The target is a bacteriophage protein.

Target sequence: MAAKTVTIESKDYVFNTLKEAQKYYDTIVKELYDAKLTLTTGQDLEDLKWIYTTYCNHTNYNVDRLKEFDIVGFKGISTVRQNGGQYIPTKCCAVIFSDGTEEEFFTDKAIKEIAIKQNPR

Starting binder: SREELRKKVFENLEKSEDFKEKLKEIKDENKEFNPNSSMDKLVETVVDVAVTYVHDSLFDQDVDVEEEDIYEIFEEHPDEYREIVLKILKSQ

Here is the predicted structure of the unmutated complex.
Amino acid sequence: MAAKTVTIESKDYVFNTLKEAQKYYDTIVKELYDAKLTLTTGQDLEDLKWIYTTYCNHTNYNVDRLKEFDIVGFKGISTVRQNGGQYIPTKCCAVIFSDGTEEEFFTDKAIKEIAIKQNPR
Amino acid sequence: SREELRKKVFENLEKSEDFKEKLKEIKDENKEFNPNSSMDKLVETVVDVAVTYVHDSLFDQDVDVEEEDIYEIFEEHPDEYREIVLKILKSQ
């Protein structure tokens, strides 16, 4: 079994597969959405901060914003994507910055980018 | 070979329980949001999702391909893609 692993450094934990890592954090986001909670403390917060920050640094996305503002929380939101002329509701994460602004954050995409960089060809 | 890739792509599409679960979610929410939408339209709508889930599965199998390769396979074999996705949607 030559699985490519995914390490979440903030958690000091190695997931055996990409799917397991993605599912773990997707479950957290769905729970936040369902409970209408904002995540502001704890290990899950530190993990999502690490995932977001690592993704941004890997892709050179929002790096200036990360220098200027702190991440203060995450929550679950509903968004709508257009596919083939249809709008499909999608649950995703939102990152919350210290200036009160928020933006969509797709944890599965971010974790995949991290996994690819951790398992180079 | 390209033929080996095609076989892996469609095997993973057909057998992925995570993809089937995601399609169920999309189908249920689509009924609420677009109540008159057909399953044929939904098959076209989910192509990006299908590519993502197949690519994730192949990554976990240590198969090094790009998502673009999977899009190309679906474009080369559109009836096979459609047949598998419709089968999943109708079985739910």

All structures and binding effects here are computed estimates that still need experimental confirmation.

The first variant, F33Y, improves predicted affinity over the starting binder. In the binder's helix 2, F33 rests against target P89, whereas tyrosine meets target Y87. Binder K22, I26 and N30 also gain contacts along that strand, so the benefit may come from how the whole helix settles. This variant becomes the reference, the design that further edits build on.

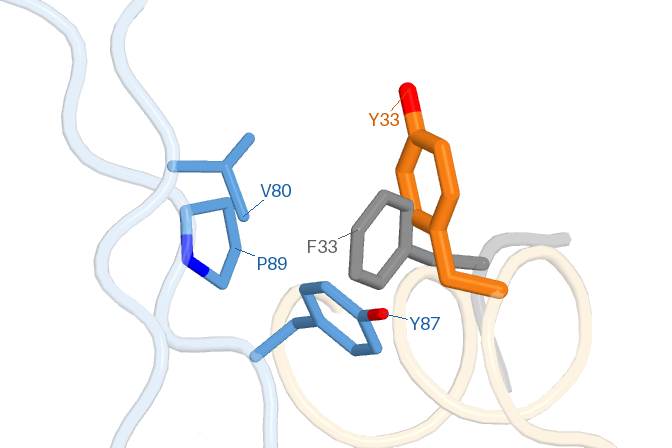
F33Y beside target V80, Y87 and P89, with the old side chain gray, the new one orange and target residues blue. These views use one predicted model apiece and draw its polar contacts as dashes; the description keeps to bonds found in a majority of the models.

E29Y, one turn away, is a predicted improvement. The glutamate lies against target V80 and P89; tyrosine keeps both and adds target Y87, although binder Y33 loses its contact there. An aromatic ring probably suits this largely nonpolar patch better than a charge does. The edit joins the reference.

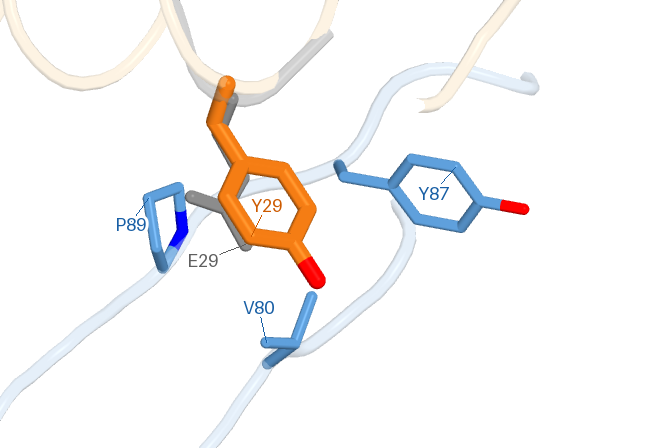
E29Y with target V80, Y87 and P89.

On this prediction, N34S would make binding no different. Either loop residue hydrogen-bonds to the backbone of target G85 and leans on target Y87, so serine appears able to do the same job. The reference keeps N34.

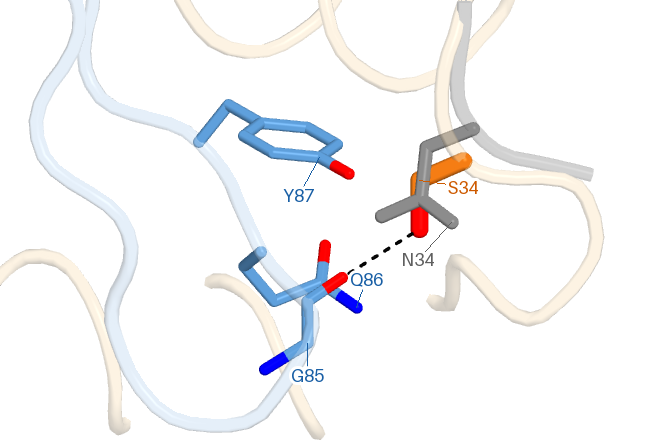
N34S with target G85, Q86 and Y87.

N30F yields a binder expected to grip the target far less firmly. From helix 2, N30 nestles against target Q86 and Y87 and hydrogen-bonds to the latter's backbone. Phenylalanine cannot make that bond and only grazes Q86. Binder E25 and Y29 lose contacts too, suggesting that the ring disturbs the surrounding fit.

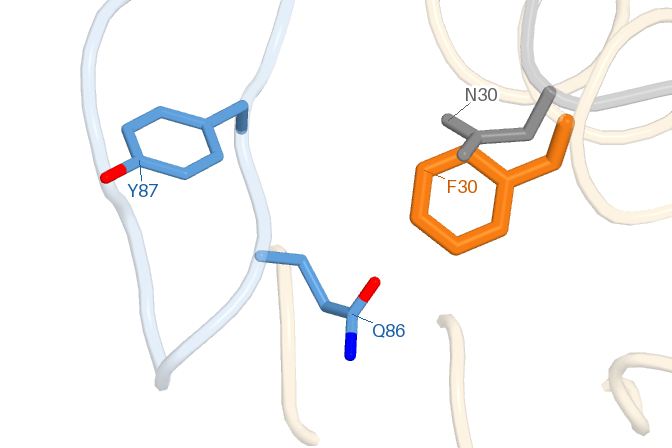
N30F with target Q86 and Y87.

The N30Y variant is predicted to bind much more weakly than the reference. Tyrosine preserves the backbone hydrogen bond to target Y87 but leaves target Q86, while binder N34 and S37 lose their hydrogen bonds to the target. Apparently the side chain must also be compact enough to leave its neighbors in place.

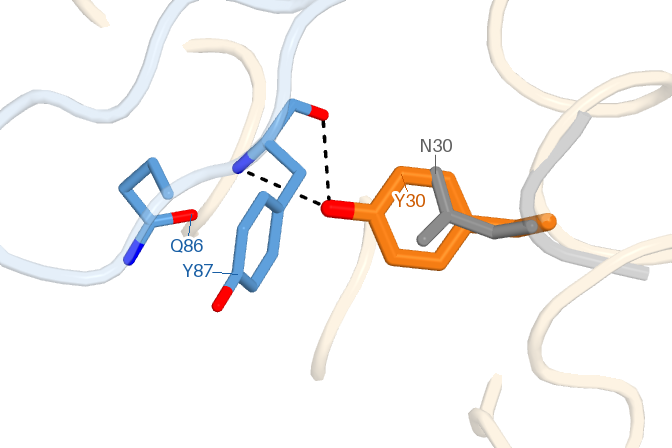
N30Y with target Q86 and Y87.

With D60T, the modelled complex seems far more loosely bound. D60, in helix 3, touches target T17 and L18 and hydrogen-bonds to the backbone of target L18 and K19. This looks like a helix cap, where a negative side chain satisfies exposed backbone NH groups. The shorter, neutral threonine keeps only the T17 contact.

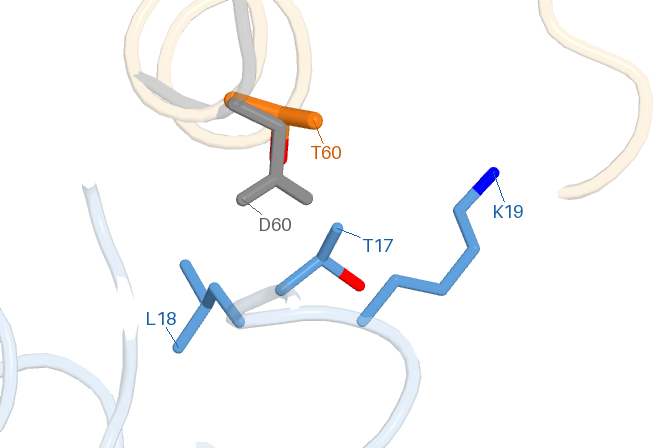
D60T with target T17, L18 and K19.

Predicted affinity for D60F falls far below the reference. Phenylalanine also touches only target T17, and binder D56 loses its contact with target L18. Extra nonpolar surface seems a poor substitute for a carboxylate at this helix end.

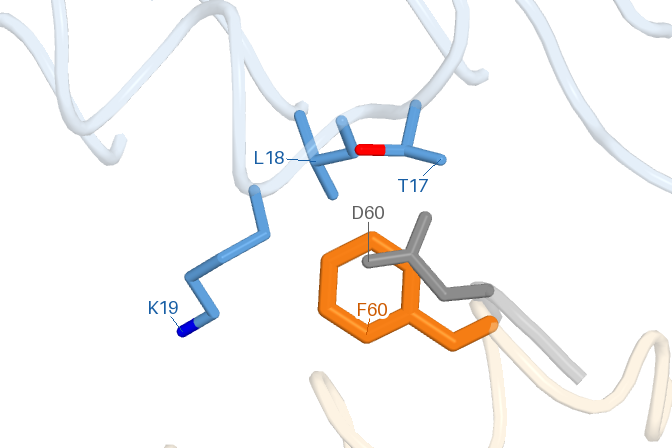
D60F with target T17, L18 and K19.

H55N amounts to a neutral change in predicted binding. The helix 3 histidine lies against target K112 and hydrogen-bonds to it, while asparagine hardly reaches it. Binder E67 loses its salt bridge to that lysine, but new contacts, including a hydrogen bond from binder D56 to target Q22, may compensate. H55 stays.

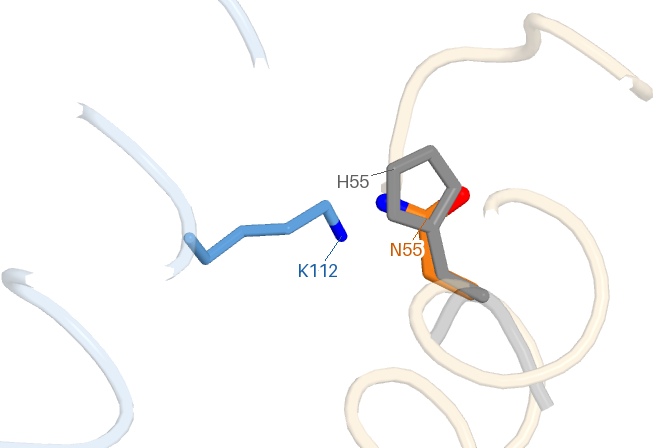
H55N with target K112.

On this prediction, T45A would make binding stronger. Alanine, in helix 3, gives up contact with target I88 and a hydrogen bond to the backbone of target N83. It still sits against target N83 and Q86, and its own backbone still bonds to N83. Binder D48 gains a hydrogen bond to that same asparagine, perhaps because the smaller side chain lets the helix seat better. The reference now includes T45A.

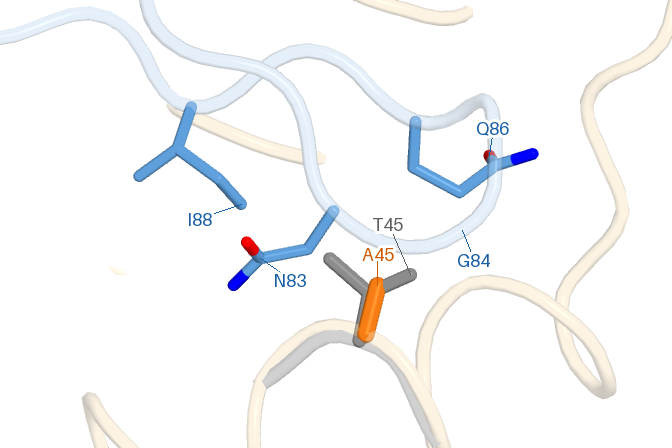
T45A with target N83, G84, Q86 and I88.

F59V yields a binder predicted to hold the target less firmly. F59 extends from helix 3 into a patch formed by target K4, L18, A115 and I116. Valine keeps the other contacts but misses A115, and binder D48 and D56 lose interactions as well. It is probably too small to fill the site.

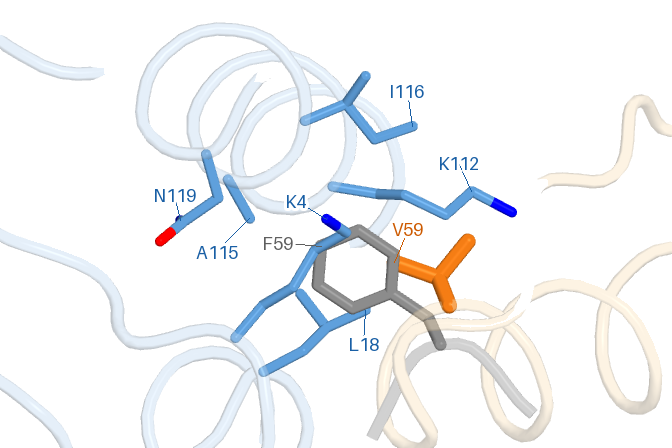
F59V with target K4, L18, K112, A115, I116 and N119.

The N36L variant is expected to bind on par with the reference. This loop asparagine only brushes target Q86, and leucine finds no lasting partner, so little seems to be at stake. The edit is not kept.

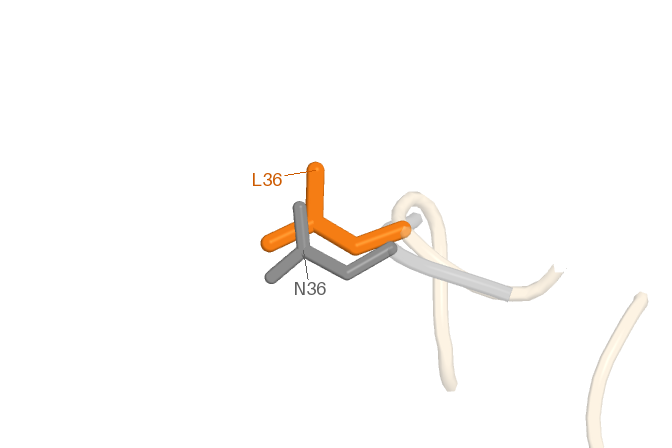
N36L, with no target residue close enough to draw.

With D60N, the computed complex looks much more loosely bound. Asparagine retains the hydrogen bonds to the backbone of target L18 and K19, but loses the close fit against target T17 and L18. Farther off, binder A45 and D48 lose contacts too. Since the two side chains are nearly the same shape, the negative charge likely matters beyond hydrogen bonding alone.

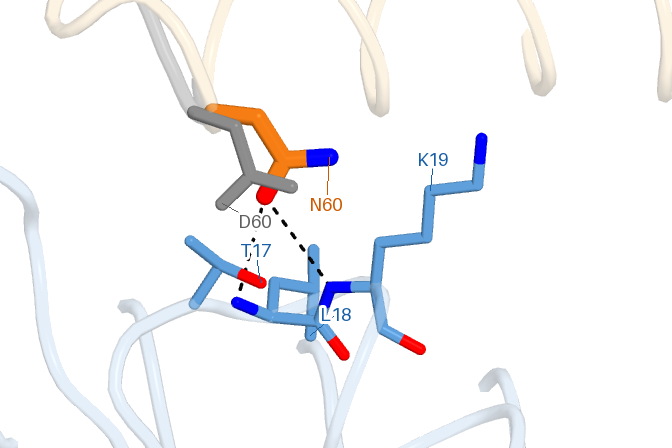
D60N with target T17, L18 and K19.

For N30I, predicted affinity drops sharply from the reference. Isoleucine still touches target Q86, but neither rests on target Y87 nor bonds to its backbone, and binder N34 loses its hold on target G85 and Y87. Like the aromatic replacements, it seems unable to match asparagine's combination of shape and polarity.

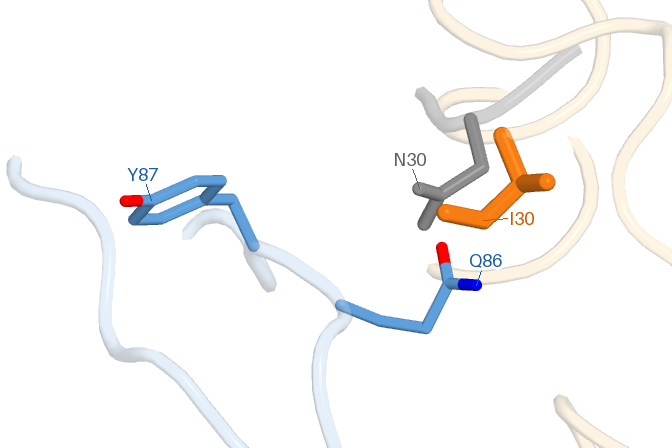
N30I with target Q86 and Y87.

D60Y is a large setback for predicted binding. Tyrosine contacts only target T17, and its hydroxyl does not recover the backbone bonds to target L18 and K19. Every replacement here has removed both the charge and the close contact with L18, pointing to a specific need for aspartate.

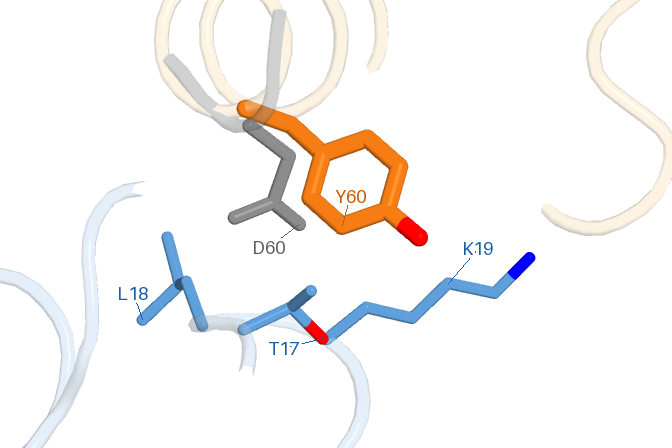
D60Y with target T17, L18 and K19.

By this prediction, D62Q would leave binding about the same. The loop aspartate forms a salt bridge with target K4, whereas glutamine lies against target M1 and K4. The trade appears even, and the reference keeps D62.

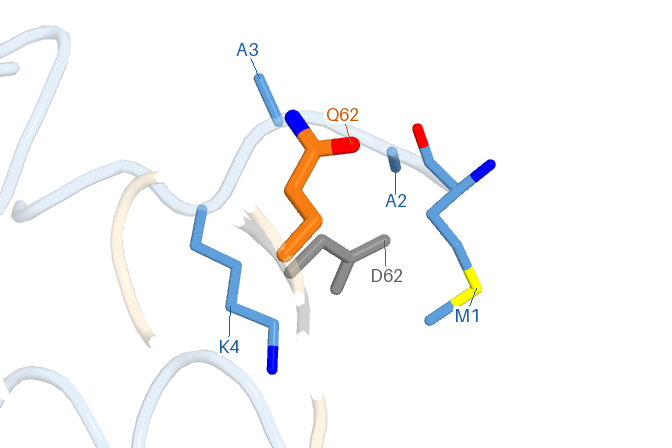
D62Q with target M1, A2, A3 and K4.

F59E gives a binder with a far weaker predicted grip. Glutamate abandons the ring's seat among target K4, L18, A115 and I116, and only skims target L18 and K19. Binder D48 and H55 also lose polar contacts. The likely cause is the cost of putting a charge into a mostly hydrophobic site.

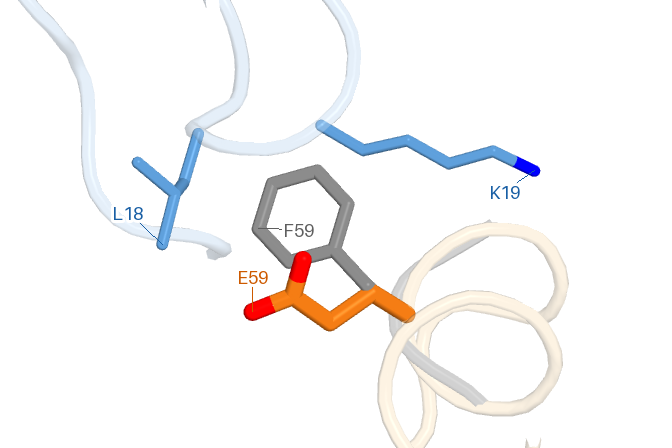
F59E with target L18 and K19, the old binder laid onto the new pose.

The H55D variant is expected to match the reference in binding. Aspartate replaces histidine's hydrogen bond to target K112 with a salt bridge, but binder E67 loses its own bridge to that lysine, as does binder D64 with target K4. The gains and losses may cancel, and H55 remains.

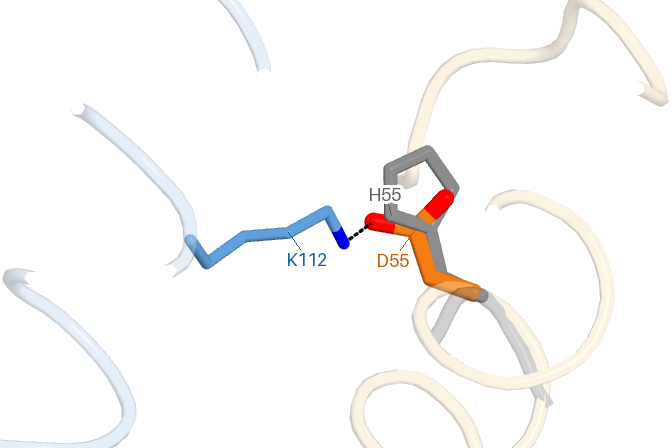
H55D with target K112.

With D18S, the modelled complex seems just as tightly bound. Binder D18, in helix 2, forms a salt bridge with target K23, while serine has no stable contact. Such bridges often add little when water competes for both charges, which may be the case here. The reference is unchanged.

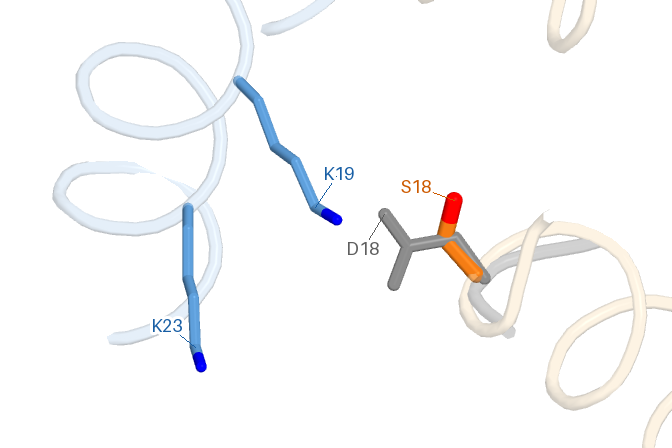
D18S with target K19 and K23.

Y33R retains the reference's predicted affinity. In this design, binder Y33 makes only glancing contact with target Y87, and arginine does likewise. With binder Y29 covering that patch, position 33 may matter less than it once did. Y33 stays.

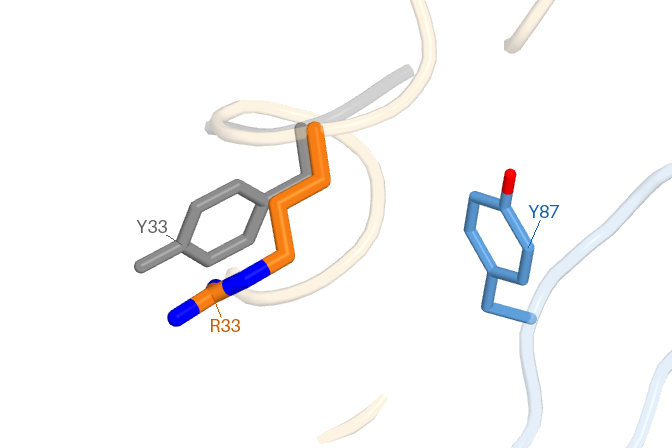
Y33R with target Y87.

The best design overall carries F33Y, E29Y and T45A. It is predicted to bind far better than the start, and its interface is modelled with confidence.

Final binder: SREELRKKVFENLEKSEDFKEKLKEIKDYNKEYNPNSSMDKLVEAVVDVAVTYVHDSLFDQDVDVEEEDIYEIFEEHPDEYREIVLKILKSQ

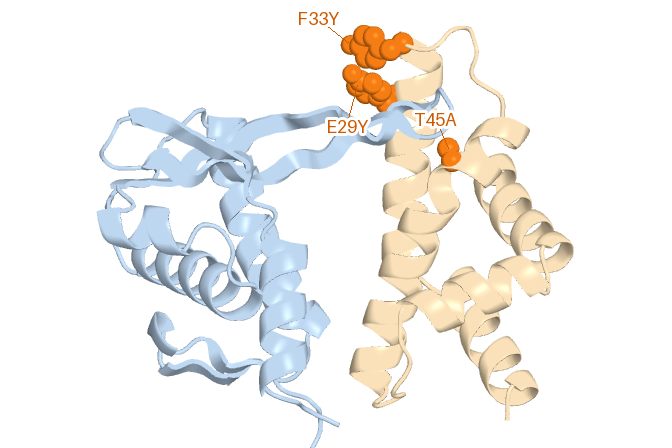
The final complex, with the target pale blue, the binder pale orange and the side chains changed by E29Y, F33Y and T45A as orange spheres.

The predictions favor a binder that holds two regions of this target. Along the strands spanning target V80 to P89, they favor tyrosine at binder position 29 to cover the nonpolar patch, asparagine at 30 to fit closely and bond to the backbone, and a small alanine at 45. Around target L18 and its neighboring helix, they favor a large hydrophobic phenylalanine at binder position 59 and a negatively charged aspartate at 60.

Binder positions 18, 34, 36, 55 and 62 tolerate the replacements tried, and 33 accepts arginine in the final design. The edits to avoid, on these predictions, are aromatic or branched hydrophobic residues at 30, a smaller or negatively charged residue at 59, and neutral substitutes at 60, even one as similar as asparagine.